# A helical minibinder against a Psychrobacter DNA protection protein

The starting design is an 80-residue minibinder whose two helices lie against a mostly helical face of its target, the DNA protection during starvation protein from Psychrobacter.

Starting design: QTEEEQVKAFVKKMKKKMKKVRKKARALKRILRENGGSMSDDDIKKIKEAIRQLRKKLRKLMNKIWDVLMAYMMQEKAQQ

Target: MSTNQIGLEKKDMTAVINKLNDLLSSYHIFYINVRGYHWNVKGEHFFSLHQQFEELYTNLQIQIDEIAERVLTLGGTPLHAYSDFAQHSSIKEDKGVFNGNDCVRGVVVGLQALIEEQRGMSAVAEEAEDQGTADLVDGYVQEQEKLVWMYNAFLG

The predicted pose of the binder on its target:
């Protein structure tokens, strides 16, 4: 029985690596959607939304790096092509969104998709005894659940 | 200084703190990646726990940012 550099059994890591690459793809598509919301949102009272979207995509960029690093740590290769991201993402590109509330709804939909995907990933990681991956994505879920609640409160 | 400027300054301060924490976490992760095969199990466990605590710090700092941004946004909306 072989282990990777962090002591996990190699035979169990393929499912986790594949799920992480799916997640990495979803994060990239959500990232560009949020960048689009940030660039295009209109209205003077939406300056706070502009700042919110900037902080969101900046945090997503950090999380993207952490997910890719985890794939590498487990002995996989992070996906690194736009075509692969589009193919494997659970989130679809959201084009031409300018209204502040529509942007926030898009953020909520994207966060909910990530939460659902990551709950499934956490289960796969736990079955593989990969607590490091489970802890990583569970932390993202906790943060994103708070954001969904906050953005839904904003929408009223 | 406006409330918007105060919020931006607070966010900038928190992001600066987060950058320092991320740098430390990356350094520890690099040690595991490059030297893990030659380290004792106890030392590996200590570094993994340190990384976990740094990640917890990052989440706390990010939560402070989200709390402030959301409070400002809801206050701005209520004044309309």

Helix 2 makes most of the contacts. Its W66, M70, M73 and M74 cover a largely hydrophobic patch that includes the target's L56, L147, M150, Y151 and F154. From helix 1, K15 and K29 form salt bridges with the target's E55 and E69, respectively.

All structures and outcomes here come from computation, not from measurement. Each candidate is made from, and compared with, the best design so far, called the template.

## Along helix 2

What happens when I65H and K77D are made together in helix 2?

The candidate is predicted to bind far worse, and the template stands. In the template, I65 only grazes the target's E55, while K77 rests against the target's F154 and hydrogen-bonds to its backbone. Aspartate is shorter, negatively charged and unable to donate that bond, and histidine is more polar than isoleucine. Either could contribute, but the candidate cannot be placed reliably on the target, so its contacts offer no explanation.

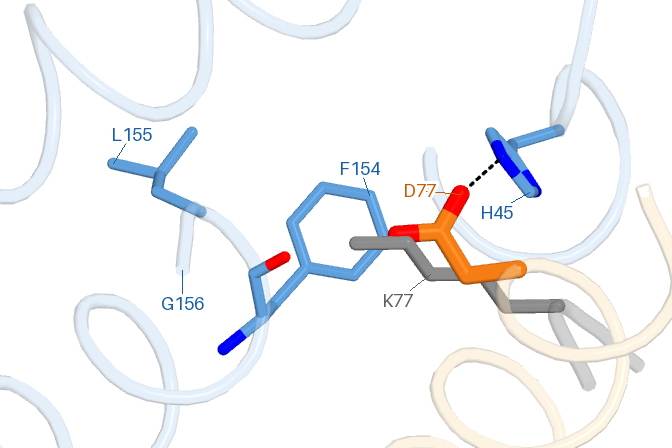
K77D is shown with the old side chain in gray, the new one in orange, and the target's H45, F154, L155 and G156 in blue. In every panel, a dashed line is a polar contact in that particular model; the text follows the consensus of the predictions, so the two can differ.

How does M62Q, midway along helix 2, fare?

It brings a large predicted gain and becomes the template. Methionine lies against the target's N59, and glutamine keeps that contact while adding a hydrogen bond to the target's E55. The two side chains have similar reach, so the likely advantage is an amide that suits these polar neighbors.

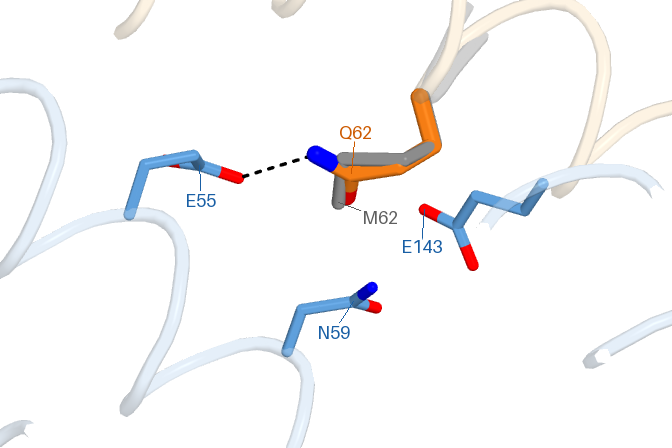
M62Q is shown with the target's E55, N59 and E143.

What does R52L do, earlier in the same helix?

It ranks about the same and is not kept. Arginine forms a salt bridge with the target's D135, whereas leucine finds no lasting partner. Elsewhere, the binder's Q80 gains packing against the target's H45. The bridge seems to contribute little, as is common for charge pairs that compete with water.

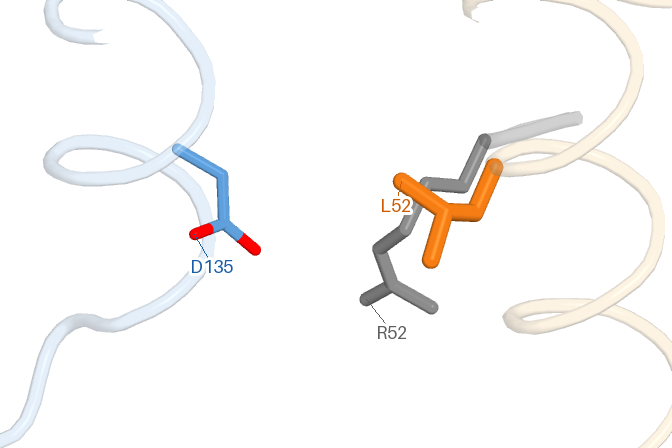
R52L is shown beside the target's D135.

What follows from W66I, which exchanges one hydrophobic side chain for another?

The candidate underperforms in silico, so W66 stays. Tryptophan spans the target's E55, L56, E143 and L147 and hydrogen-bonds to E143. Of these, isoleucine reaches only E55. The binder also shifts: its R55 replaces its K29 as partner to the target's E69, and its R59 meets the target's N59 and I62. A small branched side chain probably cannot fill the space that a broad ring covers, and the new contacts do not appear to compensate.

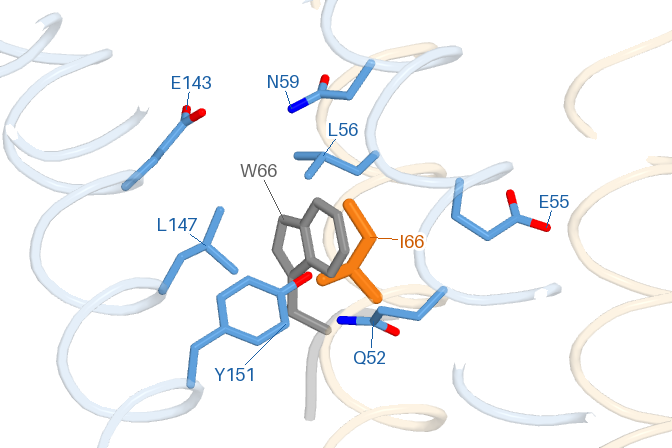
W66I is shown among target residues including E55, L56, E143 and L147.

How do K48E and M70F, far apart on helix 2, perform together?

They are predicted to bind better, and both enter the template. K48 has no stable partner, but E48 forms a salt bridge with the target's R70. M70 touches the target's M150 and Y151, while F70 lies on M150 and A153. The binder's N63 and Q80 also gain packing on the target's K146 and H45, respectively, and its M73 loses the target's L49. Charge pairing and a flat ring on a nonpolar surface are both plausible causes, and this candidate cannot separate them.

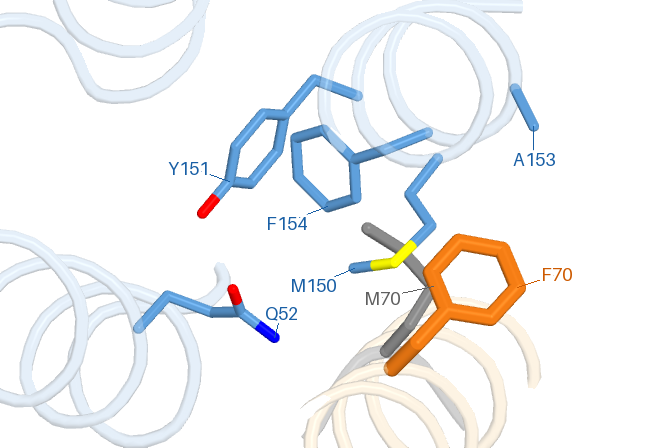
M70F is shown with the target's Q52, M150, Y151, A153 and F154.

## Around the hydrophobic patch

Does K8Q, near the start of helix 1, change the prediction?

The ranking is essentially unchanged, and K8 remains. Lysine and glutamine both just brush the target's Q51, which suggests that this position is too peripheral for its charge to matter.

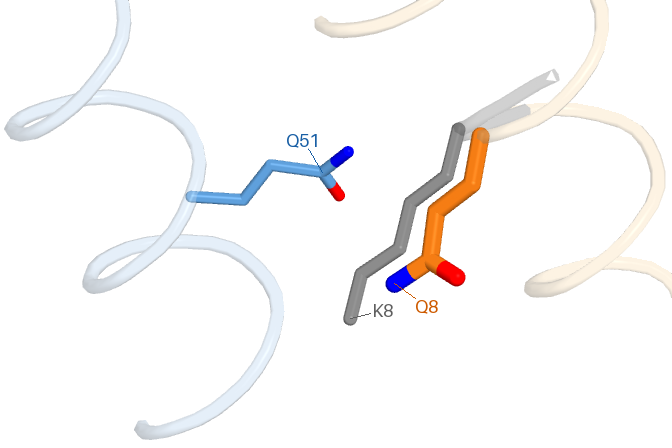
K8Q is shown near the target's Q51.

What about E76Y, near the end of helix 2?

It performs on a par with the template and is set aside. Glutamate hydrogen-bonds to both the side chain and the backbone of the target's S48, while tyrosine only skims that residue and the target's H45. The binder's Y72 and Q80 also lose their packing on these two residues. The lost contacts do not explain the level result, though they suggest a forgiving edge.

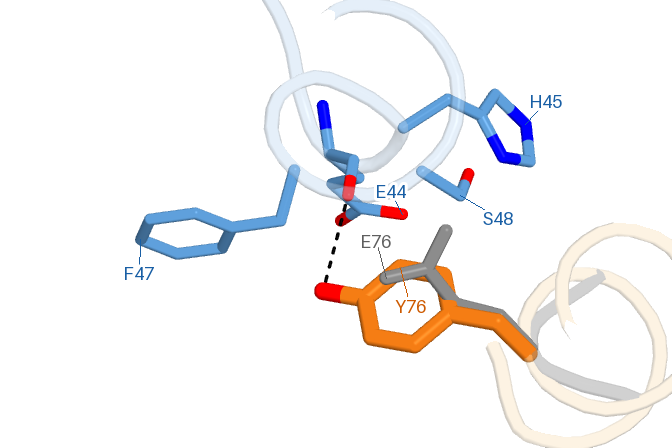
E76Y is shown with the target's E44, H45, F47 and S48.

What comes of M39L in the connecting loop together with M73L in helix 2?

There is no clear predicted gain or loss, and both methionines stay. Position 39 makes no lasting target contact with either side chain. L73 keeps methionine's contacts with the target's S48, Q52 and F154, and trades Y151 for L49. One medium-sized hydrophobic residue appears able to stand in for the other.

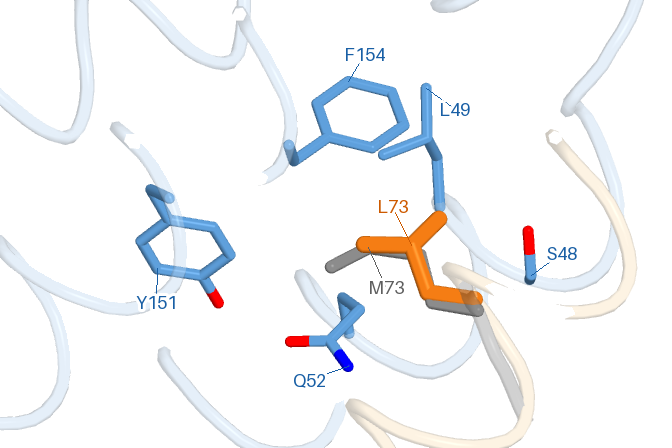
M73L is shown with the target's S48, L49, Q52, Y151 and F154.

How does helix 2 respond to W66Y with Q75K?

The candidate is predicted to bind about as well, and the template is retained. Like tryptophan, tyrosine covers the target's E55, E143, L147 and M150. It loses the target's L56 and hydrogen-bonds to N59 instead of E143. Position 75 has no steady partner before or after. Set beside W66I, this suggests that position 66 needs a large aromatic side chain, perhaps with a polar group, more than tryptophan in particular.

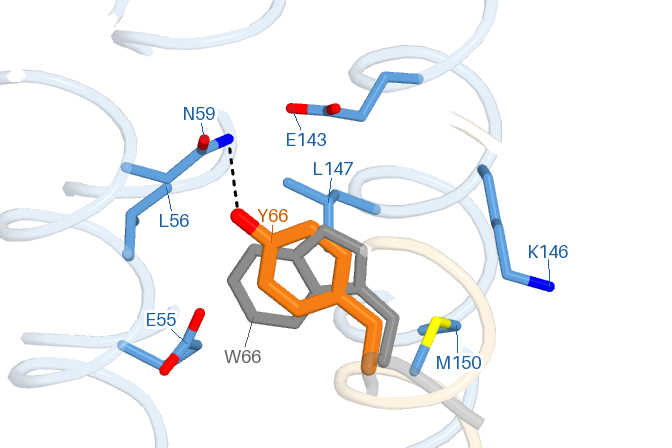
W66Y is shown among target residues including E55, N59, E143, L147 and M150.

## Helix 1 and the acidic stretch opposite

What is the effect of R26K and R33I, both in helix 1?

The pair outperforms the template in silico and is carried forward. R26 has no persistent contact, whereas K26 forms salt bridges with the target's D65 and E69. I33 keeps arginine's packing on the target's L72 and T73 and adds E69. Lysine may place its charge better between the two acids, and isoleucine may suit the nonpolar surface beside them, but neither substitution is tested alone.

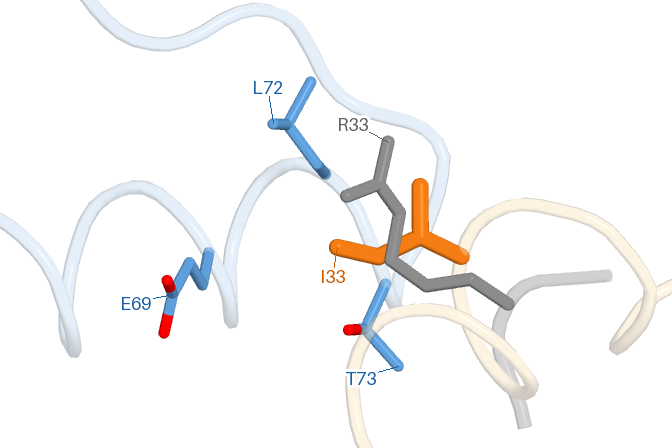
R33I is shown with the target's E69, L72 and T73.

What happens with R22P in helix 1 and R59K in helix 2?

The result is a predicted loss, and neither is kept. R22 leans on the target's I62, a contact that proline gives up. R59 sits against the target's G139, which the shorter lysine scarcely reaches, and the binder's N63 loses its packing on the target's K146. Proline lacks the backbone NH used in helical hydrogen bonds, so a disturbed helix is a reasonable suspect, although R59K may share responsibility.

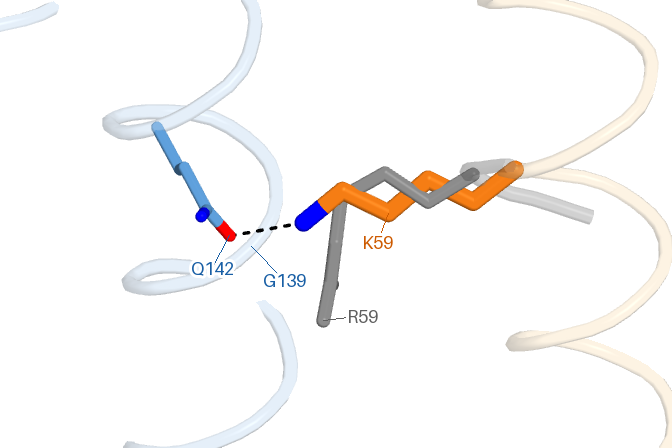
R59K is shown with the target's G139 and Q142.

How does helix 1 take K15R combined with the charge reversal K29E?

The candidate ranks level with the template and is not adopted. R15 preserves lysine's salt bridge to the target's E55. Position 29 leaves the target's E69 for a salt bridge with R70 and a hydrogen bond with T73, while the binder's R30 takes over the pairing with E69. With opposite charges side by side, this part of the target seems to offer a partner for either sign.

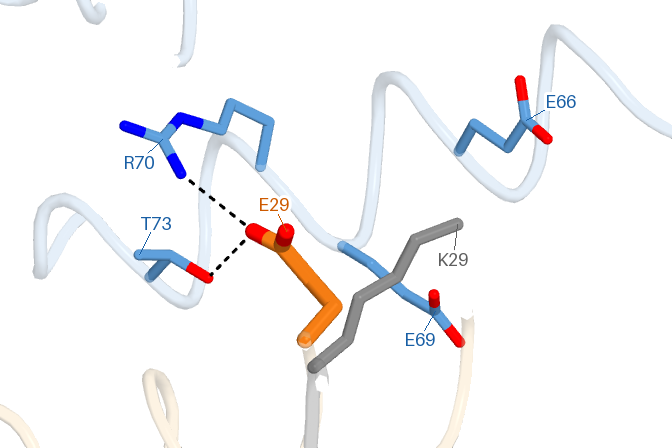
K29E is shown with the target's E66, E69, R70 and T73.

And what does K15R do alone?

Predicted binding is again much the same, so K15 stays. Both cations pair with the target's E55, and the binder's N63 slips off the target's K146 at no evident cost. This also suggests that K29E is close to neutral in the previous candidate.

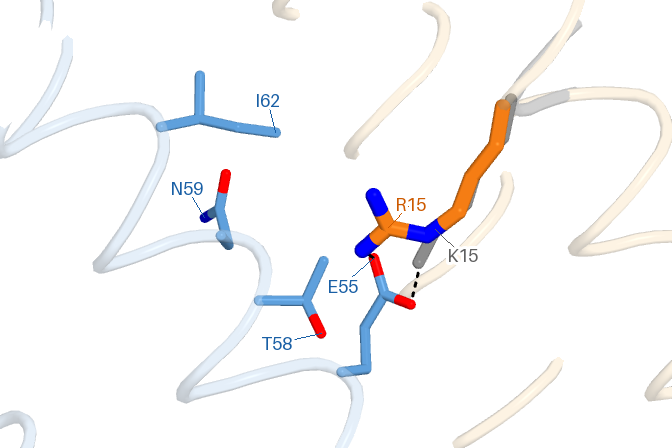
K15R is shown with the target's E55, T58, N59 and I62.

## The flanks and ends of the interface

What do M18K in helix 1 and I44V in helix 2 bring?

They leave the ranking about where it is and are dropped. Neither original residue has a steady target contact. K18 lightly touches the target's N59 and I62, and V44 meets the target's I6. The binder's Q80 gains the target's E44, while its N63 loses the target's K146. These peripheral changes may be too small to count, or may cancel.

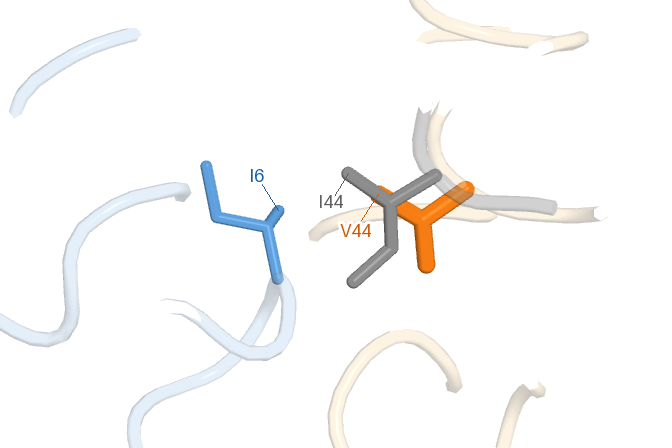
I44V is shown beside the target's I6.

How do R22L and M73L, one in each helix, compare with the template?

They roughly match it in silico and are not carried forward. L22 rests on the target's I62 as arginine does, which suggests that this contact relies on hydrocarbon more than charge. L73 again exchanges the target's Y151 for L49, and the binder's N63 loses contact with the target's K146.

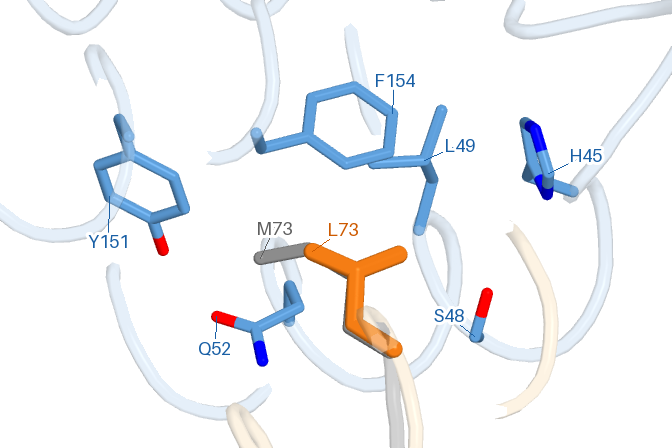
M73L is shown with the target's H45, S48, L49, Q52, Y151 and F154.

Does R52K, which keeps the positive charge in helix 2, make a difference?

It is predicted to bind about equally well, and R52 remains. In this template arginine simply lies against the target's D135, and lysine adds a salt bridge to it. As with R52L, the presence of that bridge seems to matter little.

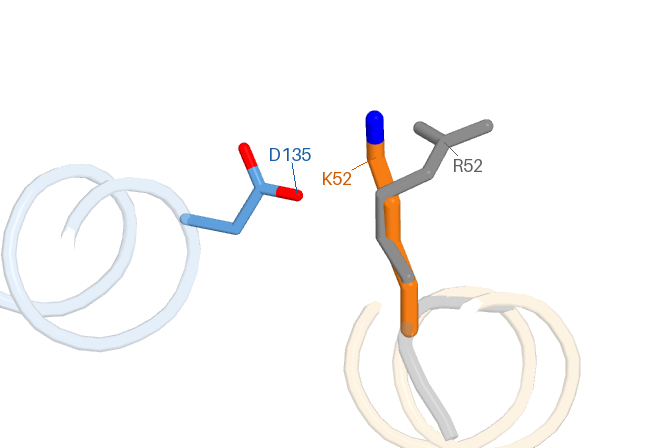
R52K is shown beside the target's D135.

What results from M73L in helix 2 with Q80L at the binder's C terminus?

The candidate ranks neither clearly better nor worse, and the template holds. L73 repeats its trade of the target's Y151 for L49. Q80 hydrogen-bonds to the target's H45, whereas L80 lies against the target's E44. Chain ends are often mobile, which may explain why neither contact is preferred.

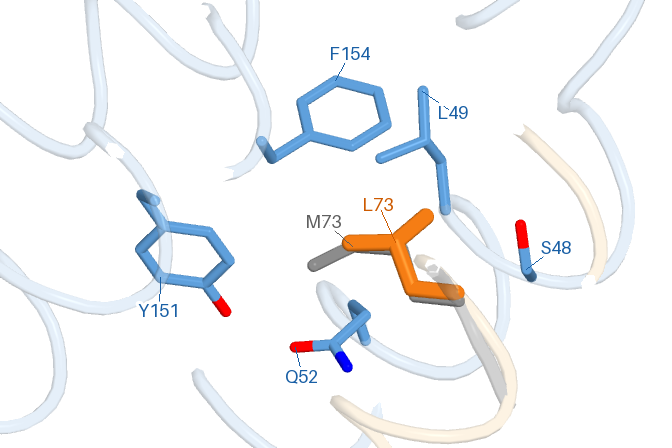
M73L is shown among the target's S48, L49, Q52, Y151 and F154.

## The whole interface

The best design carries R26K, R33I, K48E, M62Q and M70F. It is predicted to bind far better than the starting design, and its interface is modelled with confidence.

Final design: QTEEEQVKAFVKKMKKKMKKVRKKAKALKRILIENGGSMSDDDIKKIEEAIRQLRKKLRKLQNKIWDVLFAYMMQEKAQQ

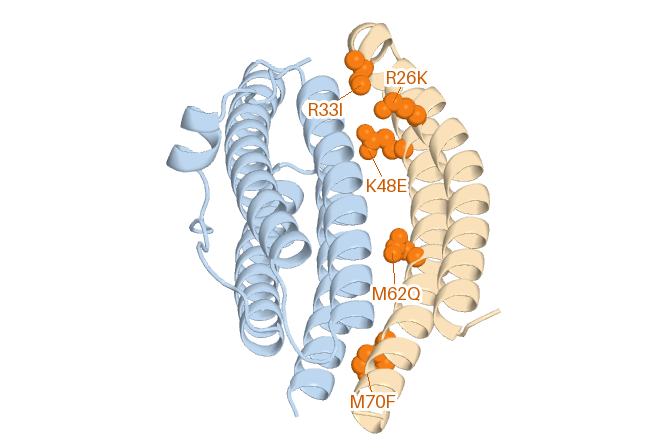
The final complex is shown with the target in pale blue, the binder in pale orange, and the side chains that differ from the start as orange spheres.

The predictions favor a binder anchored by helix 2, with a large aromatic residue at 66 and hydrophobic residues at 70, 73 and 74 over the target's W149 to F154 stretch. Tryptophan or tyrosine appears to serve at 66, and methionine or leucine at 73. Beside this patch they favor glutamine at 62, whose amide meets the target's E55 and N59. It is the only substitution shown to give a predicted gain by itself.

Around the target's D65 to T73 stretch, they favor a binder with lysine at 26 facing the acids, isoleucine at 33 on the neighboring nonpolar surface, and glutamate at 48 facing the target's R70. The support for these, as for phenylalanine at 70, comes from paired substitutions.

The predictions argue against a small branched residue at 66 and, less separably, against proline at 22 with lysine at 59, or histidine at 65 with aspartate at 77. They are largely indifferent to the substitutions tried at binder positions 8, 15, 29, 52, 76 and 80, so an extra contact at the margins is not enough reason to expect tighter binding.